The target was an HPt domain-containing protein from Eubacteriales.

Target sequence: MSQRIVDIIGFKEDLGLDYDTLKDLYMVFVEELIQEREKVNSHVILHEVEIVRKSVHNIKGIASSYRAKLVFESARNLDVKLKLQVFEELNSFVRDLNKRIDEAVKEIKIYFSEQISS

Starting minibinder sequence: SDEEDLKPPVITGAERPAYERLRRIVRRNVRDFLGPYSTKEDFDEASDKLTFRTARFLQRKARARRQ

Co-folded model of the target and the binder:
Amino acid sequence: MSQRIVDIIGFKEDLGLDYDTLKDLYMVFVEELIQEREKVNSHVILHEVEIVRKSVHNIKGIASSYRAKLVFESARNLDVKLKLQVFEELNSFVRDLNKRIDEAVKEIKIYFSEQISS
Amino acid sequence: SDEEDLKPPVITGAERPAYERLRRIVRRNVRDFLGPYSTKEDFDEASDKLTFRTARFLQRKARARRQ
């Protein structure tokens, strides 16, 4: 249940990483997600579509690398709309992406706060 | 958007076998997760970024132990 949004265990096992390296990588991922989310939100308001596309592309890439499937799918859906210049309901797609990022960040932080005594 | 994430780290001869193994594992991981839905360019970018970052973290840890 707690691993449904981000497959941290599969990531760790496939790469053969120790806990400290795993944590370091995922905290960088969290920082990147937050930074790119802020770029999307501010530049959508300013109607700066090309900058939004760049940030959405970046989110899509890192979400795939860190096994955050729902973030990846949301970013891919938004990326498709931006490429086709289909701007109807853009705010709804951005809200979905924000939601998926917030969920992923929360799950990651919980995972690493709970691994101290096992 | 940081271009340094797309530059390979400097890998010594002693580090090369471990680096190449890491790269192979990361590329397999990214391919298995993405499946058929990504372009070659997107796959290479995602896998290289993770490979380079992971390699730098491992280098930093290994070099700190030698000090």

All structures and changes in binding described here were computed, and none was measured.

## Mutant 1: D5M

D5M, in the binder's N-terminal loop, left predicted affinity about the same. D5 had sat near the like charge of target E32, whereas methionine only grazed that residue. Relieving this apparent repulsion brought no clear benefit, and the starting design remained the reference, the design on which the next mutant was built and judged.

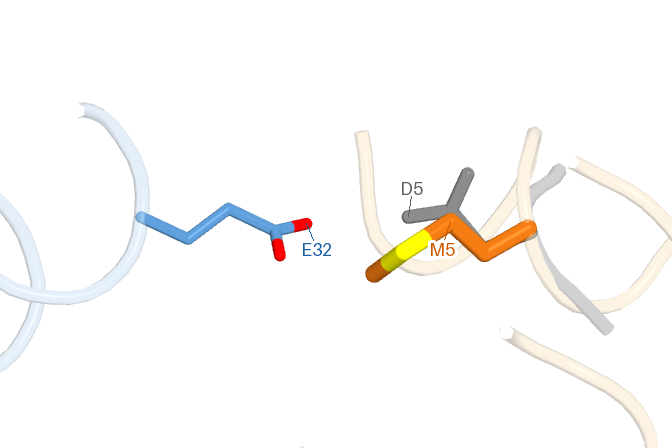
D5M is shown beside target E32, with the old side chain in gray, the new one in orange and the target in blue. Here and below, any dashes link polar atoms that lie close in one sampled model; a bond that most other predictions lack is treated as absent in the text.

## Mutant 2: K61L

K61L, in the binder's second helix, made a far poorer predicted binder. K61 had formed a salt bridge with target D18 and a hydrogen bond with target T21. With leucine, which can form neither through its side chain, the complex could not be modelled reliably. This acidic patch probably needed a positive partner, and K61 was retained.

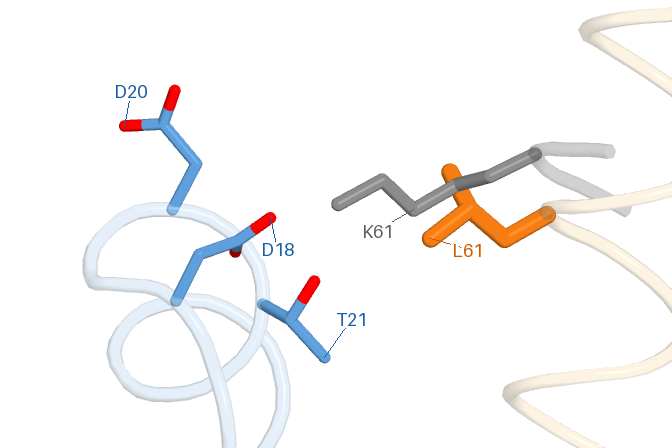
K61L is shown with target D18, D20 and T21.

## Mutant 3: N29D

Predicted affinity was lower with N29D, in the binder's first helix. N29 had rested against target L15 and hydrogen-bonded to target R67. Aspartate made a salt bridge with R67 but also brought negative charge close to target D14, and binder A46, L50 and F57 lost some packing. These costs seemed to outweigh the salt bridge, and the change was dropped.

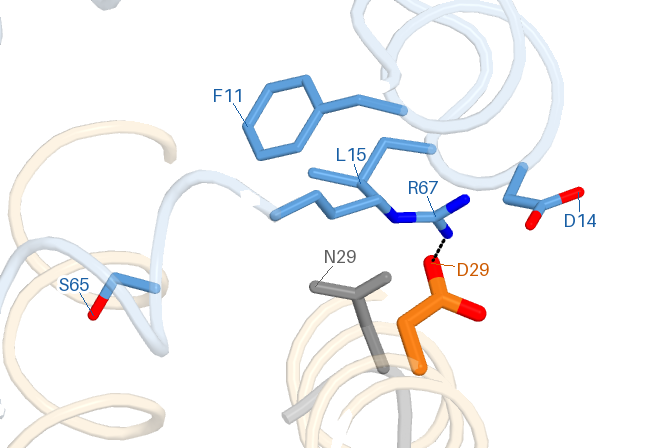
N29D is shown among target F11, D14, L15, S65 and R67.

## Mutant 4: D48E

D48E, in the second helix, was level with the reference by the score and was not kept. Neither acid made lasting contact with the target, so a longer side chain of the same charge presumably had little to offer.

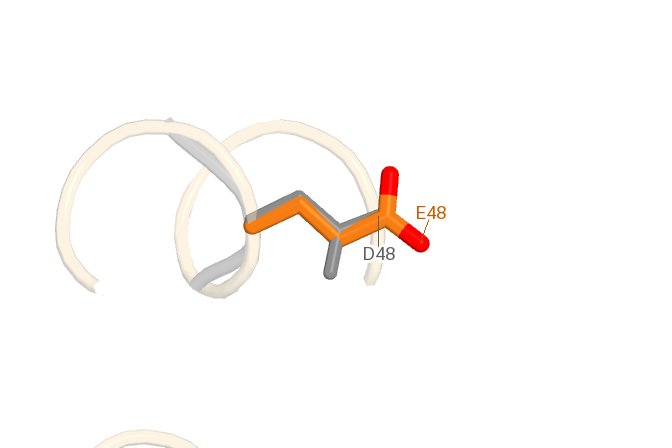
D48E is shown with no target residue near enough to draw.

## Mutant 5: R53M

The second-helix mutant R53M was inferior by the score. R53 had lain against target L25 and V28 while forming a salt bridge with target E32 and a hydrogen bond with target Y66. Methionine packed against L25, V28 and Y66 but lost the polar bonds, and neighboring packing thinned. The site appeared to reward arginine's charged tip as well as its hydrocarbon stem, and R53 stayed.

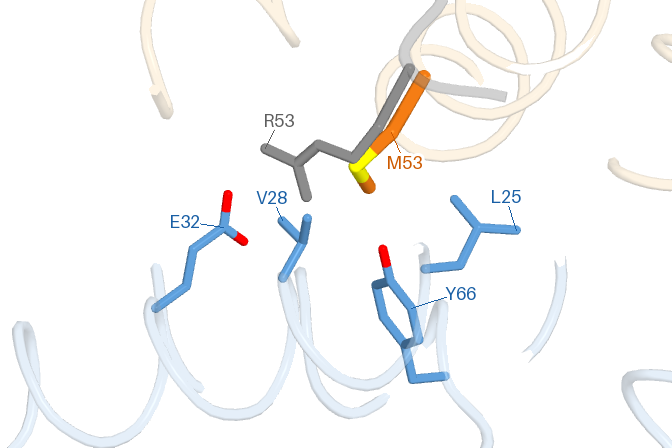
R53M is shown with target L25, V28, E32 and Y66.

## Mutant 6: N29Q/R53Y

N29Q/R53Y changed both helices, and predicted affinity was far lower. No dependable model of the complex emerged. The pair put at risk the bonds from binder N29 to target R67 and from binder R53 to target E32 and Y66, but the loss could not be assigned to either change alone. Both were discarded.

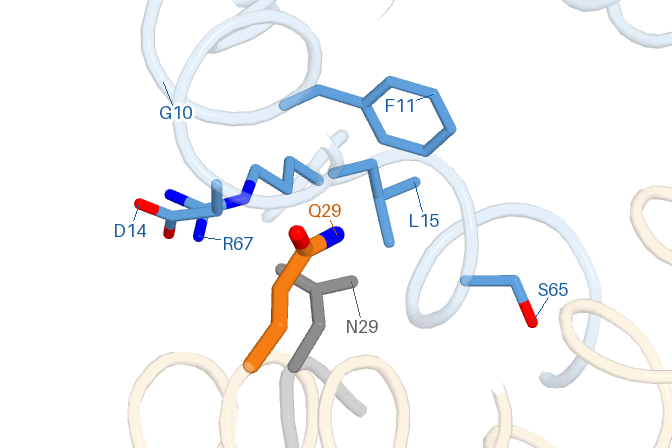
N29Q is shown with target G10, F11, D14, L15, S65 and R67.

## Mutant 7: D2R

D2R, in the N-terminal loop, gave a better predicted binder and became the reference. Neither residue held a steady target contact in this comparison, although binder F33 gained packing with target F72, and binder L58 with target T21. Those gains had also appeared with the neutral D48E, so they hardly explained the result. D2 had approached target E32 in some earlier mutants, suggesting that removing its negative charge helped.

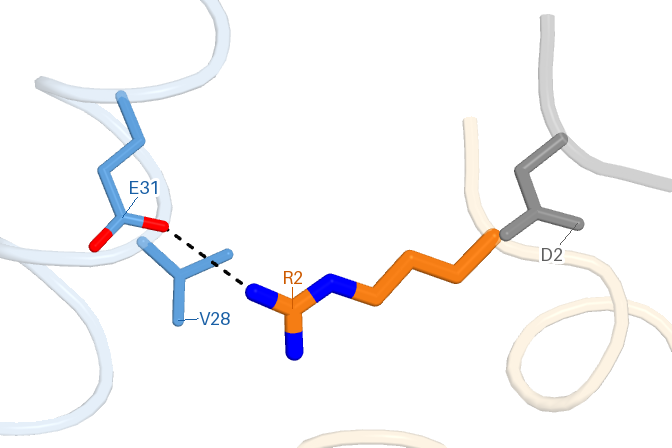
D2R is shown with target V28 and E31.

## Mutant 8: I25N

With I25N, in the first helix, predicted affinity was higher, and the change was carried forward. Isoleucine had leaned on target D14 and L15, which asparagine scarcely reached, and binder K49 lost its salt bridge with target E32. The contacts did not account for the gain, though a polar amide may have suited the surroundings of the charged D14 better than a hydrocarbon did.

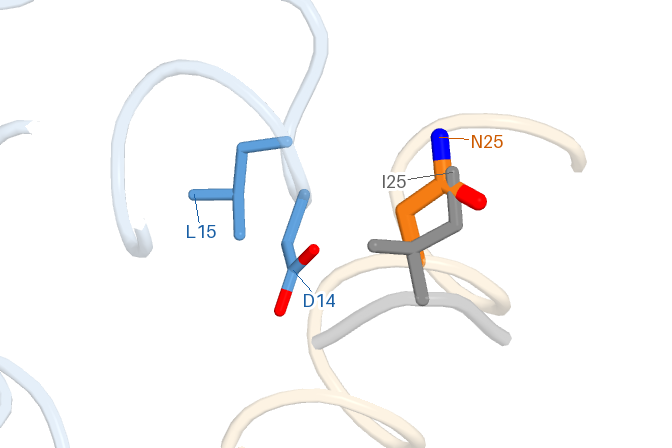
I25N is shown next to target D14 and L15.

## Mutant 9: K61R

K61R, in the second helix, made no appreciable difference to predicted affinity and was not adopted. Lysine had paired with target D18. Arginine paired with target D24 instead, also touching target D20 and hydrogen-bonding to its backbone. Set beside K61L, this suggested that positive charge mattered more than the particular acid it met.

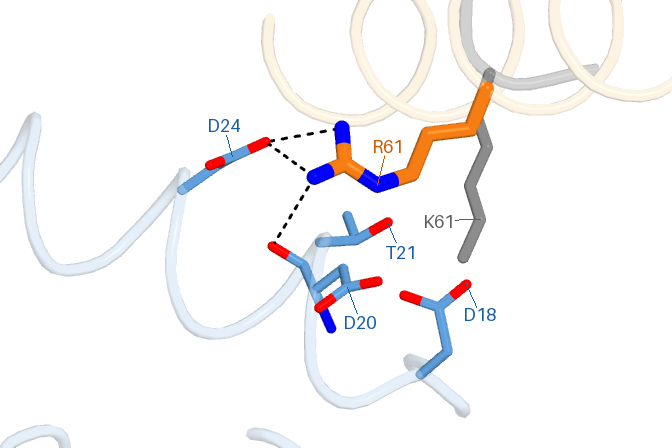
K61R is shown with target D18, D20, T21 and D24.

## Mutant 10: R2A

The loop change R2A produced an equivalent predicted binder, so R2 stayed. In the reference model, arginine lay near the like charge of target K39, while alanine had no persistent partner. Since alanine served about as well, the benefit of D2R probably came from losing aspartate.

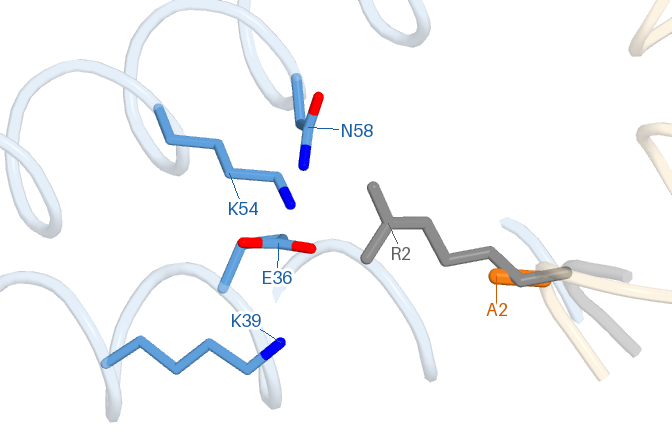
R2A is shown with target E36, K39, K54 and N58.

## Mutant 11: N29S/T54I

N29S/T54I, with a change in each helix, roughly tied with the reference by the score. Serine preserved hydrogen bonding to target R67 and engaged target D14, giving up asparagine's contacts with target L15 and the S65 backbone. Isoleucine sat against target L25, as threonine had. Both changes may have been tolerated, or their effects may have cancelled. Neither was kept.

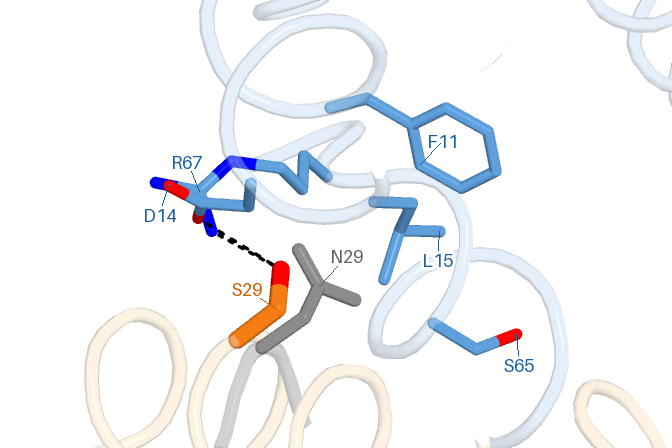
N29S is shown among target F11, D14, L15, S65 and R67.

## Mutant 12: S38L

S38L, in the loop between the binder's helices, was superior by the score and became the reference. Serine had made no stable contact, whereas leucine reached target S64 and F72. Binder R28 and N29 also gained contacts with target D14, although others were lost, including binder F33 with target F72 and binder Y37 with target R76. Covering the aromatic ring of F72 with a nonpolar side chain was a plausible source of the gain.

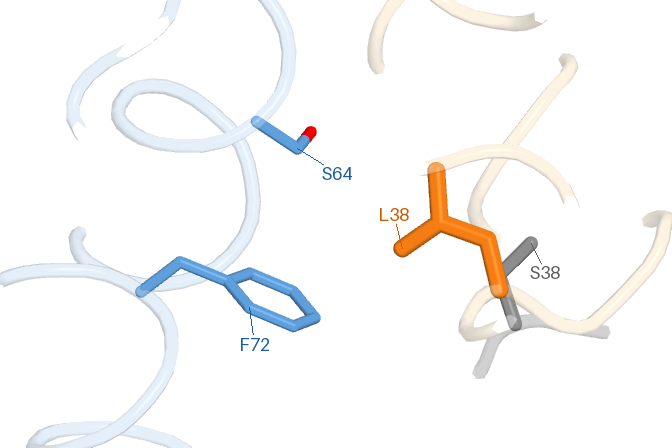
S38L is shown with target S64 and F72.

## Mutant 13: R65A

Predicted affinity was essentially unchanged by R65A, near the end of the second helix. Neither arginine nor alanine engaged the target consistently, which suggested that this charge, unlike that of binder K61, was dispensable. The reference stood.

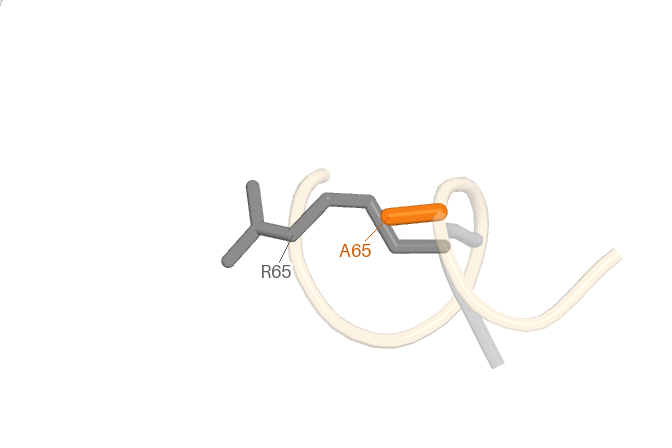
R65A is shown with no target residue within drawing range.

## Mutant 14: V10K

V10K, in the N-terminal loop, was neither a better nor a poorer predicted binder and was set aside. Both side chains lacked a regular partner on the target, which probably explained why so large a shift in chemistry mattered so little.

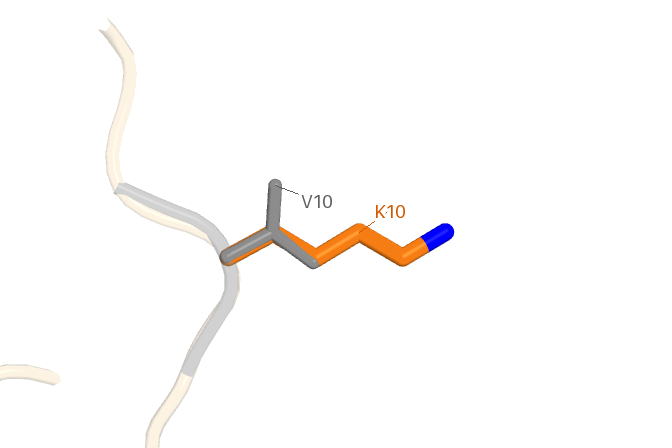
V10K is shown without target residues, as none lay close enough.

## Mutant 15: G13P/K61R

G13P/K61R was comparable to the reference by the score, and neither change was carried forward. Binder position 13, early in the first helix, stayed off the interface. At binder position 61, lysine and arginine made matching contacts in these models, including a salt bridge with target D24 and hydrogen bonds with target T21 and the D20 backbone. The two basic residues again looked interchangeable.

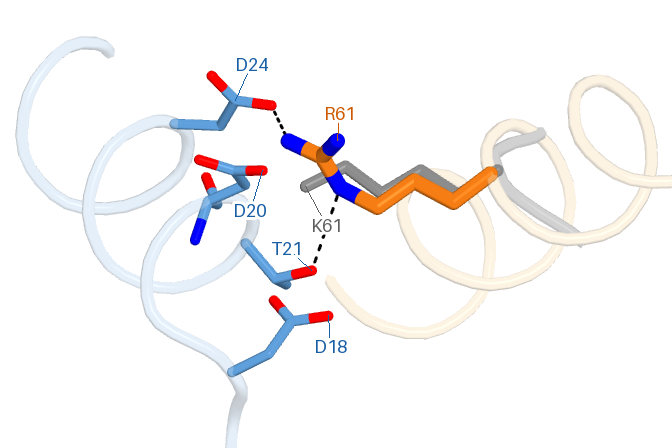
K61R is shown beside target D18, D20, T21 and D24.

## Mutant 16: L34A/R65A

L34A/R65A had higher predicted affinity, and both changes entered the reference. In the first helix, L34 had touched target S64, K69 and F72, and alanine still met S64 and F72. Binder F33 regained target F72 and binder Y37 regained target R76, while binder L38 left target S64. Binder position 65 remained out of contact.

Because R65A alone had been neutral on the same reference, L34A was the likely cause. With L38 nearby, a smaller residue may have let the binder's aromatic side chains settle against the target.

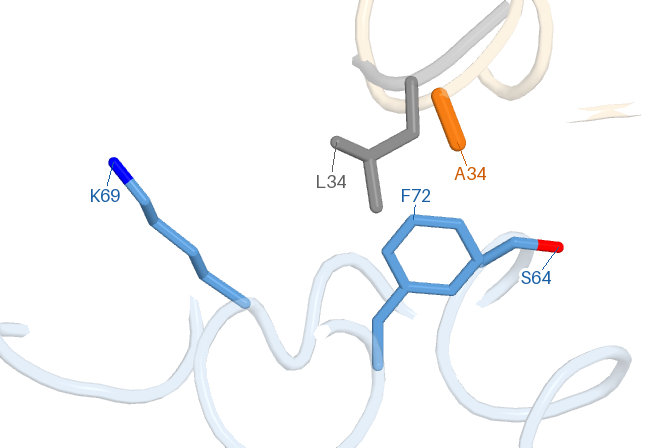
L34A is shown with target S64, K69 and F72.

## Mutant 17: Y37W

Y37W, at the end of the first helix, left predicted affinity about where it was and was not retained. Tryptophan lay against target F72 and R76 just as tyrosine had, so the larger ring apparently found nothing more to grip.

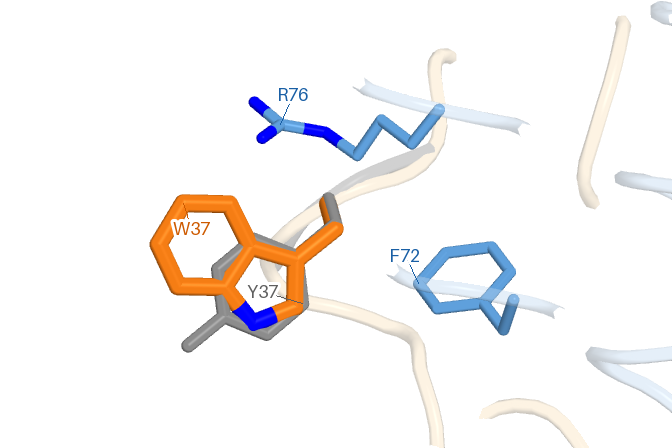
Y37W is shown with target F72 and R76.

## The resulting design

The best design carried D2R/I25N/L34A/S38L/R65A. It was a far better predicted binder than the start, and its interface was modelled with confidence.

Final sequence: SREEDLKPPVITGAERPAYERLRRNVRRNVRDFAGPYLTKEDFDEASDKLTFRTARFLQRKARAARQ

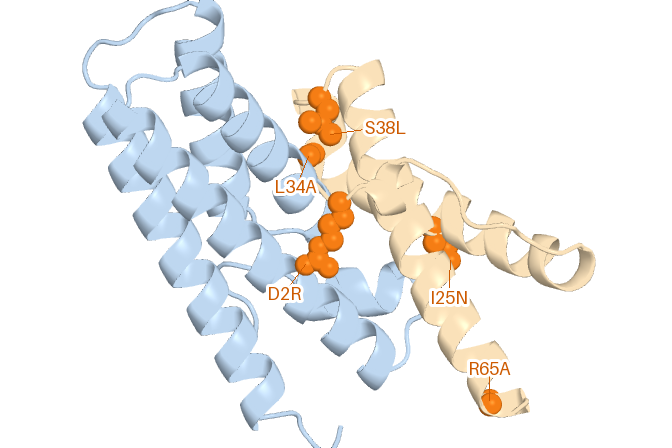
The whole final complex is shown with the target in pale blue, the binder in pale orange and the side chains that differed from the start as orange spheres.

## What the predictions favored

On the binder's second helix, the predictions favored basic residues facing the target's acids: arginine at position 53 for target E32 and Y66, and lysine or arginine at 61 for the patch around target D18 and D24. Binder L50 and F57 supplied nonpolar packing over target F11, L25, V28 and Y66, and binder D42 paired with target K60, although these positions were never varied.

On the first helix and adjoining loop, they favored asparagine over isoleucine at binder position 25 and a compact, neutral hydrogen-bonding residue at 29, between target D14 and R67. Around target F72, the preferred arrangement combined binder F33, an aromatic residue at 37, leucine at 38 and a small alanine at 34, suggesting that fit mattered more than bulk.

The predictions argued against aspartate at binder positions 2 and 29, against nonpolar replacements for binder R53 or K61, and against the N29Q/R53Y pair. The changes tried at binder positions 5, 10, 48 and 65 made little difference on their own.